# Talking to an Acidic, Greasy Patch: One Minibinder, One Swap at a Time

The surface this binder covered had two characters. One side was greasy, with aromatic rings and a proline; the other was lined with acidic side chains, with a few arginines among them. It belonged to a bacterial nucleotidyltransferase domain-containing protein, from a family of enzymes that transfer nucleotides onto other molecules. The binder was a 72-residue helical minibinder. Structures and outcomes alike were computed; no measurement has confirmed the direction of any binding change.

Target sequence: MDMERKNKILNELKREIIAILGPKFAKLILFGSHARGEEKEFSDIDLLLLVREELADEEREKIYNTVSNISLKNDVVISLIDYPAAIFNSFNTPFLQSIKEEGLEI

Starting binder: MSFLEEHREITEGDDESLRPLREEIEILRELGLGDRGIARRVVSILNILARRTRDRPRRRAIFALAEAVARQ

The two are predicted to dock like this:
């Protein structure tokens, strides 16, 4: 998948996430093999969604349904993790280490 | 039964591949996340660990653990 197609997919997803979350949305970060330029065909697109407040069950359902719909529409696998922005900004956990070093804000 | 009591193999085991997850759980606990919030992040991290695990029986075991945590 070329970079232009990938950017189109991710921008569409970001717009829909912002529409669902409004002020809860803080940041969307690409990480993993796609951020490192090491992706293989069918590599998951790994996304960290930073949120300012924990998502309500309804909001979470809408977000993950949106991810699923965009994944099916574009024949890609998107793996999205929502994560507290306050923790990301204040702590350096083992999970967050590589994302902070190699992640690309979308 | 709490997530921590049901999944002690994650929190108390010697498995080095689970060390990042154990450290994450400790931090999330200190910050006051409830069991559901912790469990959701555990599922996400286990899926990433499984994808990075080349030994197929081990990878399948980690995916199965993620599924078990997701169901409670």
């Amino acid at each position: 998948m070329d970079m232009e197609r990938k950017n189109k997919i991710l921008n569409e997803l970001k717009r829909e996430i912002i529409a669902i979350l409004g002020p809860k949305f803080a940041k969307l970060i690409l990480f993993g093999s796609h951020a490192r330029g090491e992706e293989k065909e069918f590599s998951d697109i790994d996304l960290l969604l930073l949120v300012r407040e924990e998502l309500a069950d309804e909001e979470r359902e809408k977000i993950y349904n949106t991810v699923s719909n965009i994944s099916l529409k574009n024949d890609v696998v998107i793996s999205l993790i929502d994560y507290p922005a306050a923790i990301f900004n204040s702590f350096n956990t083992p999970f967050l280490q590589s994302i902070k070093e190699e992640g690309l804000e979308i | 039964m709490s997530f921590l009591e049901e999944h002690r193999e994650i929190t108390e085991g010697d498995d080095e591949s689970l060390r990042p997850l154990r450290e994450e759980i400790e931090i999330l606990r200190e910050l006051g996340l409830g069991d559901r919030g912790i469990a959701r992040r555990v599922v996400s991290i286990l899926n990433i660990l499984a994808r990075r695990t080349r030994d197929r029986p081990r990878r399948r075991a980690i995916f199965a653990l993620a599924e078990a945590v997701a169901r409670q």

In the starting model, two binder helices did the work. Helix 1 faced the greasy side: E23 packed against target P94, I27 against T93, and L31 against I87 and F91, while E24 hydrogen-bonded to Y83 and T93. Helix 2 ran toward the acids: R41 paired with target E54 and D82, and R51 with D44 and D46. Between them, I45 and I48 lay against F95, with I48 also touching F31 and I81. Each mutant below was compared with the best design so far, which I call the template.

## 1. R41M

The first entry was R41M, in helix 2; relative to the template, predicted binding deteriorated. R41 had paired with target E54 and D82, hydrogen-bonded to the backbone of D82, and lain against Y83 and P84. The model could not place M41 reliably. Methionine carries no charge, so it probably could not answer those two acids. The template stayed as it was.

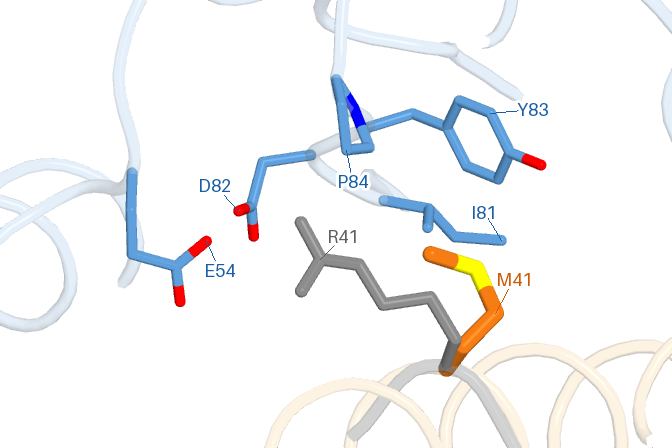
This close-up shows R41M, with the old side chain gray, the new one orange, and target residues E54, I81, D82, Y83 and P84 blue. Each close-up shows one of several predicted models, with close polar atoms joined by dashes; the text counts only contacts that most of the models share.

## 2. I27H

The next change was I27H, in helix 1, and its effect on the binder's predicted hold on the target was a looser one. I27 had packed against target T93, and no trustworthy placement emerged for H27. A likely reason is that a polar ring made a poorer neighbor here than a purely greasy side chain. The swap was dropped.

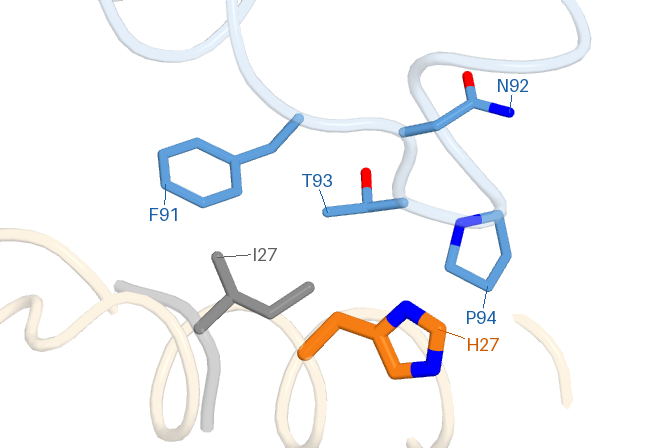
This close-up shows I27H with target residues F91, N92, T93 and P94.

## 3. E24F

Binding verdict for E24F in the binder: much worsened, by prediction. From helix 1, E24 had hydrogen-bonded to target Y83 and T93 and packed against T93 and F95. The model gave F24 no dependable position. Phenylalanine's side chain cannot hydrogen-bond as glutamate's does, which may be why the swap fared so badly despite the aromatic neighbors. The template was kept.

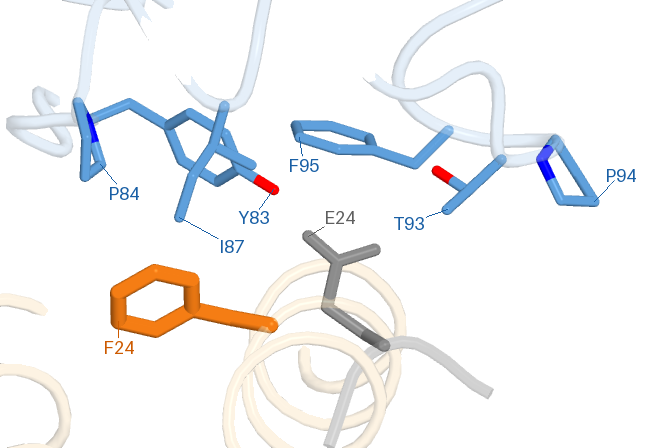
This close-up shows E24F with target residues Y83, P84, I87, T93, P94 and F95.

## 4. R51M

According to the prediction, R51M made the binder worse at holding the target. R51, in helix 2, had formed salt bridges with target D44 and D46. M51 could not be placed with confidence. A long, greasy side chain was probably a poor match for two aspartates. The template again stood.

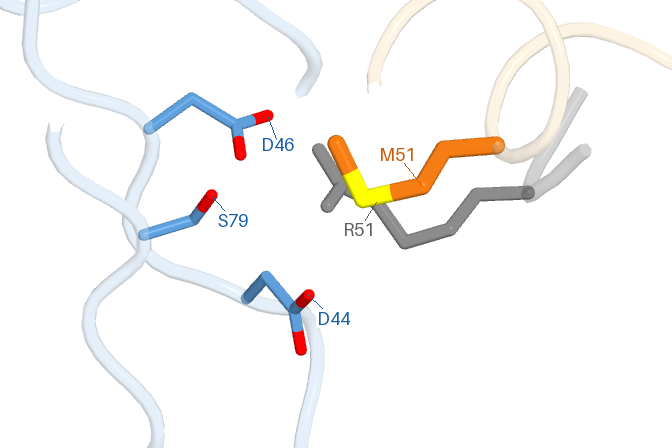
This close-up shows R51M with target residues D44, D46 and S79.

## 5. G37N

Introducing G37N into the binder increased its predicted affinity for the target. G37, in helix 2, had made no steady contact there. N37 packed against target E54, and elsewhere the binder's L33 came to rest on I87. The likely gain was a polar side chain beside an acid, where glycine had offered none. G37N was carried forward into the template.

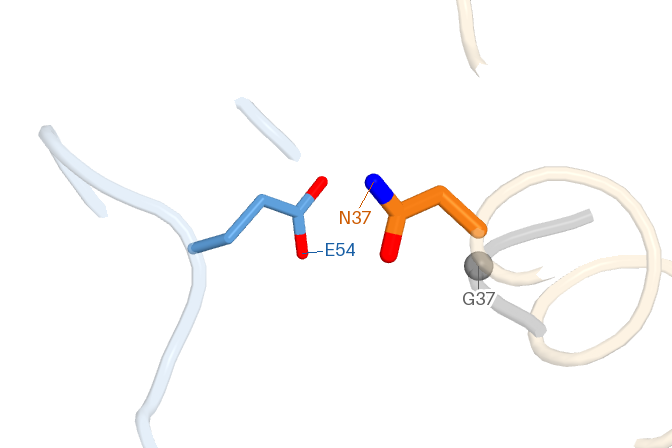
This close-up shows G37N with target residue E54.

## 6. R40H

In the R40H variant, the bond with the target was predicted to be stronger than in the template. R40, in helix 2, had paired with target D57 but also sat close to R60, a like charge. H40 gave up the D57 salt bridge, hydrogen-bonded to R60 and D82, and packed against R60 and Y64. Relief from the arginine-arginine repulsion is a plausible reason. R40H joined the template.

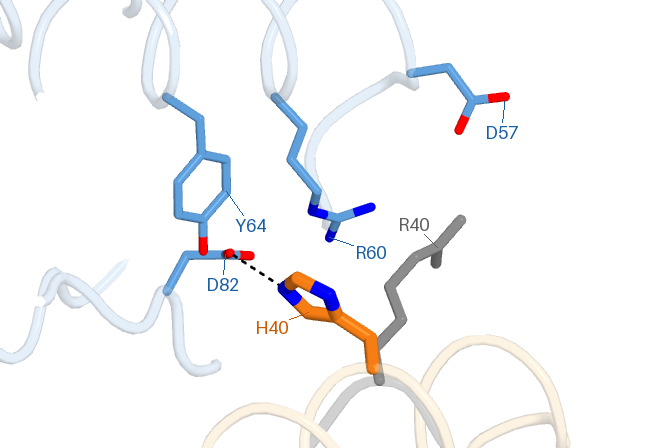
This close-up shows R40H with target residues D57, R60, Y64 and D82.

## 7. M1P

The entry for M1P, at the very start of the chain, read as follows: relative to the template, predicted binding persisted essentially unchanged. Neither M1 nor P1 made steady contact with the target, so there was little at the interface for the swap to alter. It was not carried forward.

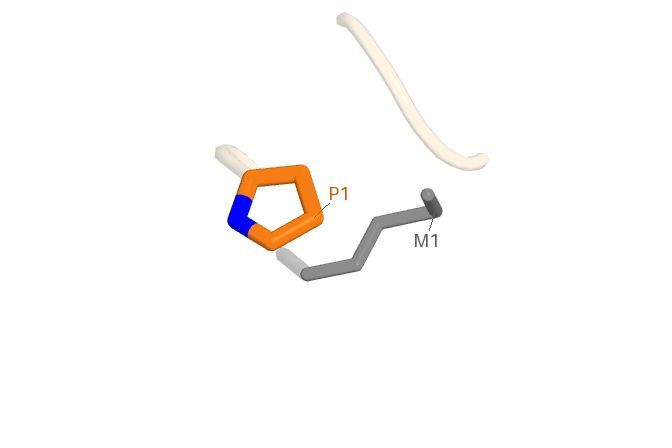
This close-up shows M1P, with no target residue close enough to be drawn.

## 8. L28K

The change was L28K, in helix 1, and the predicted hold on the target became far looser. L28 had only grazed target Y83 and I87, and K28 found no reliable placement. Bringing a charge up to a largely greasy neighborhood was probably unfavorable, even where the original contact was light. The template was retained.

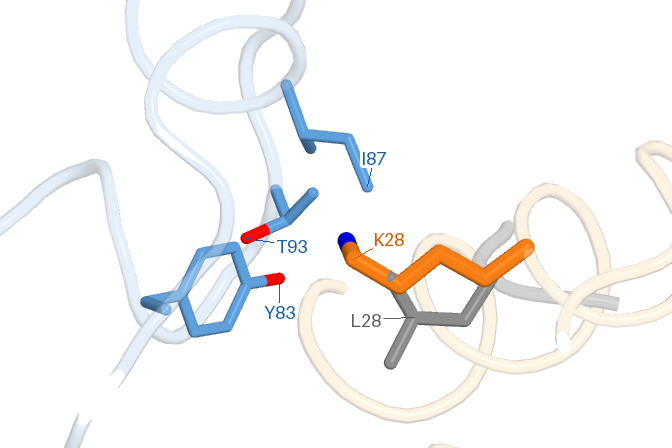
This close-up shows L28K, laid onto the earlier design's pose, with target residues Y83, I87 and T93.

## 9. I45L

Binding verdict for I45L in the binder: improved, by prediction. In helix 2, I45 had packed against target F95 alone; L45 touched both I81 and F95. Some contacts went the other way, as R41 left P84 and I48 left I81. Leucine is the same size as isoleucine but differently branched, which may have suited this greasy pocket better. I45L entered the template.

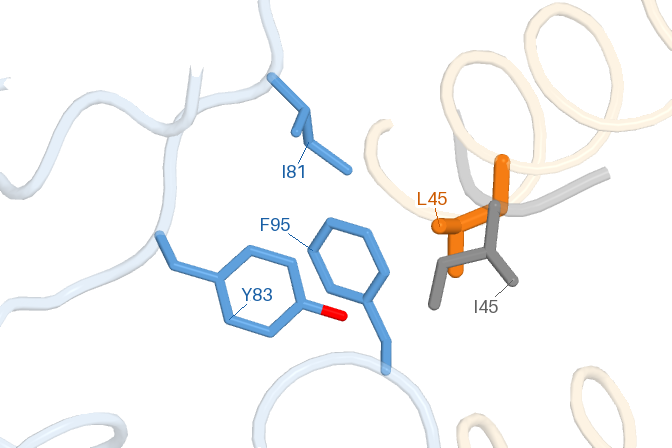
This close-up shows I45L with target residues I81, Y83 and F95.

## 10. L45K

According to the prediction, L45K made the binder far worse at holding the target. This swap revisited the same position, and K45 still lay against target I81 and F95, as L45 had. I48 even gained contact with S79 and I81, although E23 lost P94 and E24 lost its hydrogen bond to the backbone of F95. The likely problem was a charge set among greasy side chains. L45 stayed.

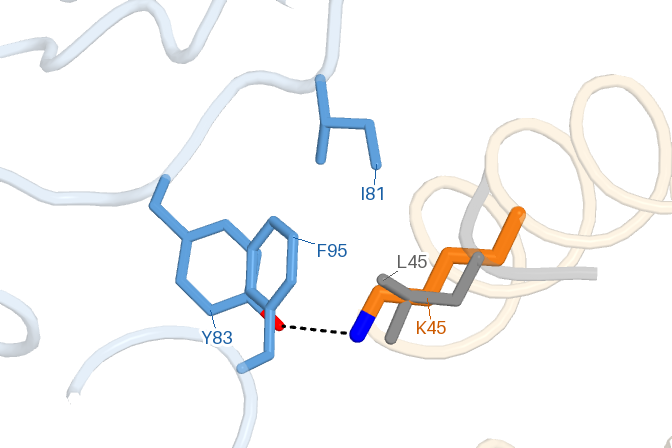
This close-up shows L45K with target residues I81, Y83 and F95.

## 11. N37Q

Introducing N37Q into the binder left its predicted affinity for the target about unchanged. Q37 kept the packing against target E54, as might be expected of a side chain with the same amide group and only slightly more length. H40 lost its contacts with R60, Y64 and D82, and the contacts do not explain why that made so little difference. N37 remained in the template.

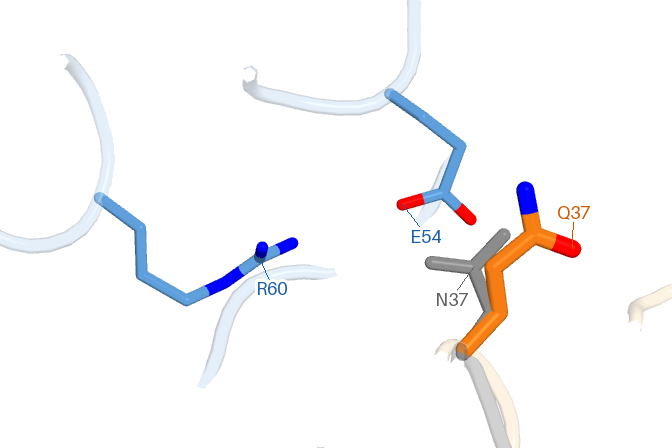
This close-up shows N37Q with target residues E54 and R60.

## 12. R52F

In the R52F variant, the bond with the target was predicted to be far weaker than in the template. R52, in helix 2, had paired with target D46; F52 packed against S98 instead. R51 picked up the salt bridge to D46 and I48 gained F95, but E23 lost P94 and H40 lost Y64 and D82. A large greasy ring probably sat poorly in these polar surroundings. The swap was set aside.

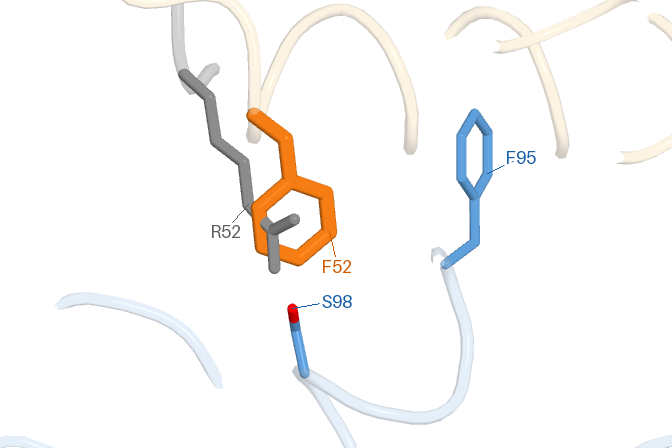
This close-up shows R52F, with the old binder laid onto the new pose, and target residues F95 and S98.

## 13. R52H

The entry for R52H, at the same position, was different: relative to the template, predicted binding persisted about unchanged. H52 only brushed target D46, while R51 took up a salt bridge with that aspartate. That handover between neighboring arginines may have compensated for the loss. With no gain predicted, R52 was kept.

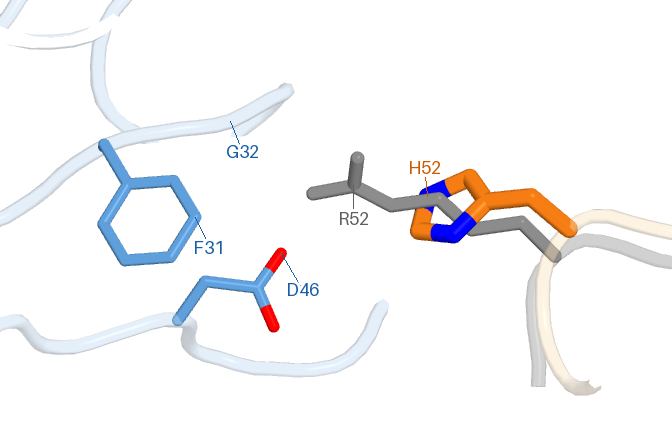
This close-up shows R52H with target residues F31, G32 and D46.

## 14. S44G

The change was S44G, in helix 2, and the predicted hold on the target became tighter. S44 had packed against target I81, which G44 hardly met, while the binder's I48 gained F31. Glycine's small size may have let the neighboring parts settle closer, though the contacts alone explain the gain only weakly. S44G was carried forward.

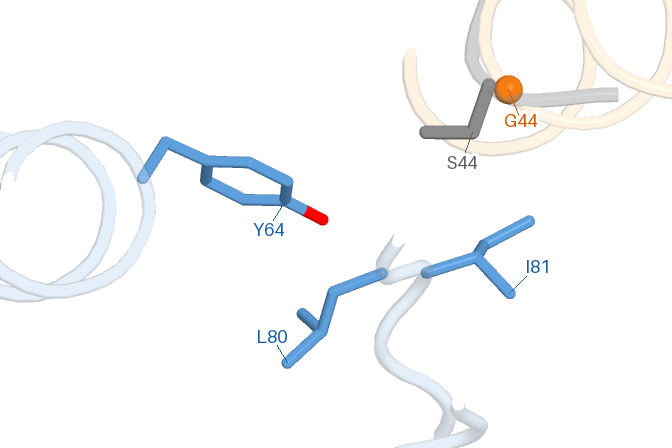
This close-up shows S44G with target residues Y64, L80 and I81.

## 15. R56P

Binding verdict for R56P in the binder: steady, by prediction. This residue sat in helix 3, away from the interface, and neither the arginine nor the proline made steady contact with the target. That distance probably accounts for the small effect. R56 stayed in the template.

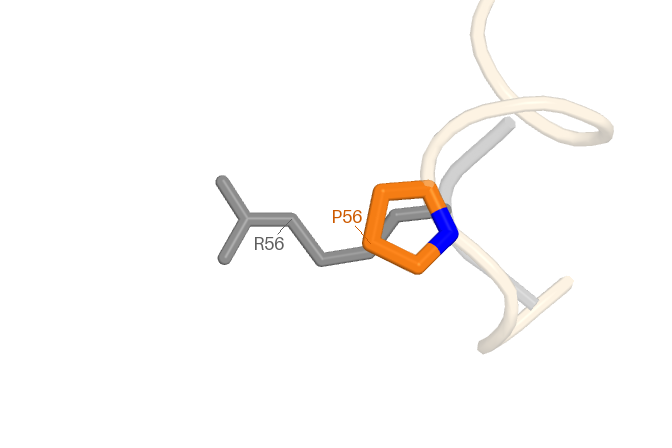
This close-up shows R56P, with no target residue close enough to be drawn.

## 16. D14M and A39K

According to the prediction, D14M and A39K together made the binder better at holding the target. D14 lay in a loop and A39 in helix 2, and neither position made steady target contact before or after. The contacts therefore do not explain the gain. The pair did make the binder more positive, which might favor an acidic surface, but the two swaps were never separated. Both entered the template.

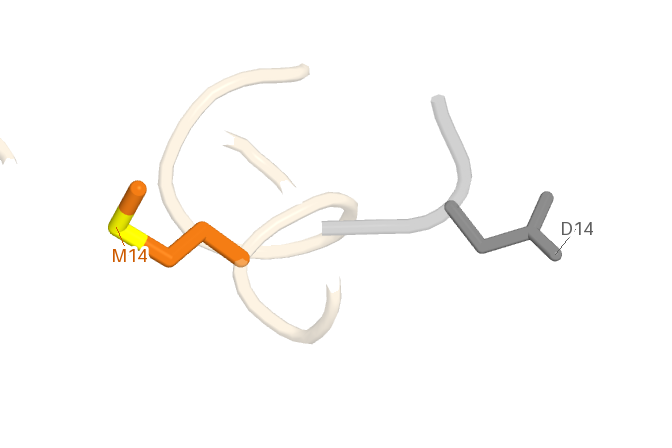
This close-up shows D14M, with the old binder laid onto the new pose and no target residue close enough to be drawn.

## 17. P20G and I27M

Introducing P20G and I27M into the binder, both in helix 1, strongly decreased its predicted affinity for the target. P20 had packed against target P94, which G20 hardly reached. M27 kept T93 and added I87 and F91, and E24 gained Y83 but lost its hydrogen bond to the backbone of F95. Glycine's missing side chain may have contributed, yet the pair cannot be untangled. Both swaps were dropped.

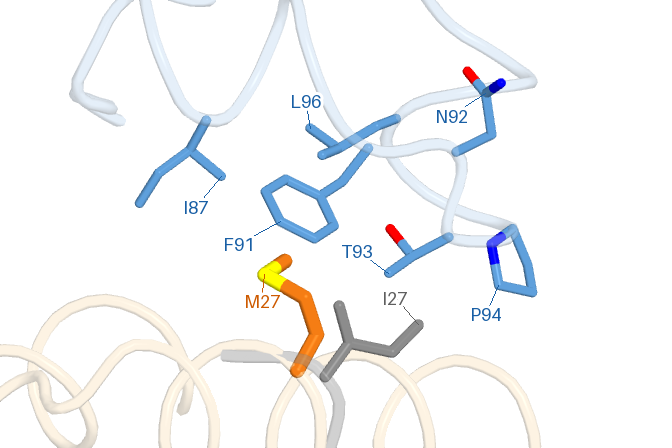
This close-up shows I27M with target residues I87, F91, N92, T93, P94 and L96.

## 18. E24L

In the E24L variant, the bond with the target was predicted to be far weaker than in the template. E24 now hydrogen-bonded to target Y83, T93 and the backbone of F95, and L24 had no dependable placement. As with phenylalanine here, the likely fault was a side chain unable to hydrogen-bond. Glutamate was kept.

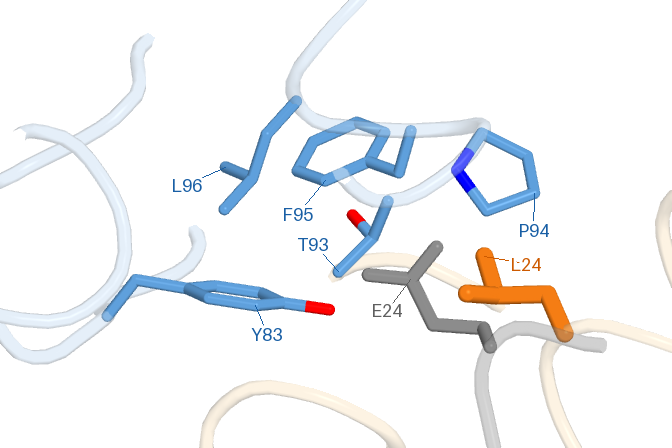
This close-up shows E24L, laid onto the earlier design's pose, with target residues Y83, T93, P94, F95 and L96.

## 19. R51A

The entry for R51A closed the series: relative to the template, predicted binding persisted about unchanged. R51 had paired with target D44, which A51 scarcely met. Alanine is small, so it perhaps avoided pressing a long greasy chain toward the aspartates, as methionine had. R51 remained.

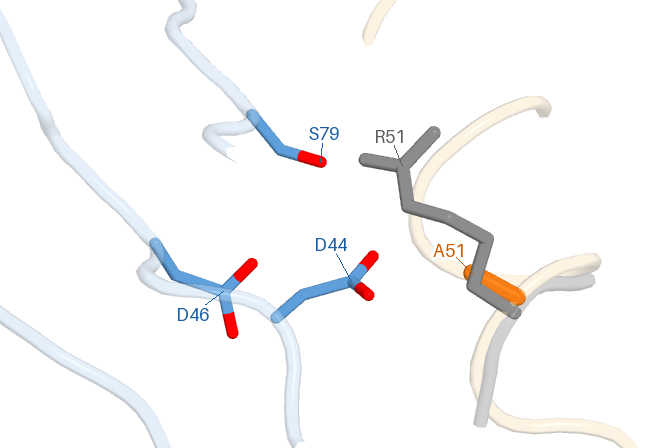
This close-up shows R51A with target residues D44, D46 and S79.

## The design that came through

The overall best was the template after D14M and A39K, which also carried G37N, R40H, I45L and S44G. It was predicted to bind far better than the starting design.

Final binder: MSFLEEHREITEGMDESLRPLREEIEILRELGLGDRNIKHRVVGLLNILARRTRDRPRRRAIFALAEAVARQ

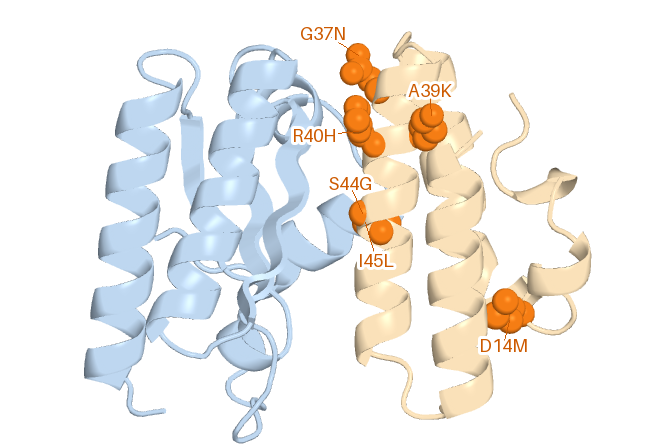
The whole final complex is shown with the target pale blue, the binder pale orange, and the side chains that differ from the start as orange spheres.

## What this target wants from a binder

The predictions favored a binder that matched each side of the patch in kind. On helix 1, position 24 wanted a hydrogen-bonding side chain: glutamate served Y83, T93 and F95, and both greasy replacements fell far behind. Position 28 did not tolerate lysine. Isoleucine at 27 was preferred to histidine, but methionine was tried only alongside P20G, so its own effect is open, as is the value of P20 against P94.

On helix 2, position 45 wanted a greasy side chain against I81 and F95, with leucine ahead of isoleucine and lysine far behind. Position 41 favored arginine facing E54 and D82. Beside E54, position 37 accepted either asparagine or glutamine, and asparagine was predicted to beat glycine. Near the target's own R60, histidine at 40 was favored over arginine.

The arginines at 51 and 52 were more forgiving. Histidine at 52 and alanine at 51 made little predicted difference, whereas phenylalanine at 52 and methionine at 51 were unfavorable; the methionine result came from the starting design, so the comparison with alanine is not a clean one. Glycine at 44 helped for reasons only partly visible, and D14M with A39K helped as a pair, without showing which mattered.

The main things to avoid, then, were charge among the greasy residues, greasy bulk facing the aspartates, and the loss of the hydrogen bonds at position 24.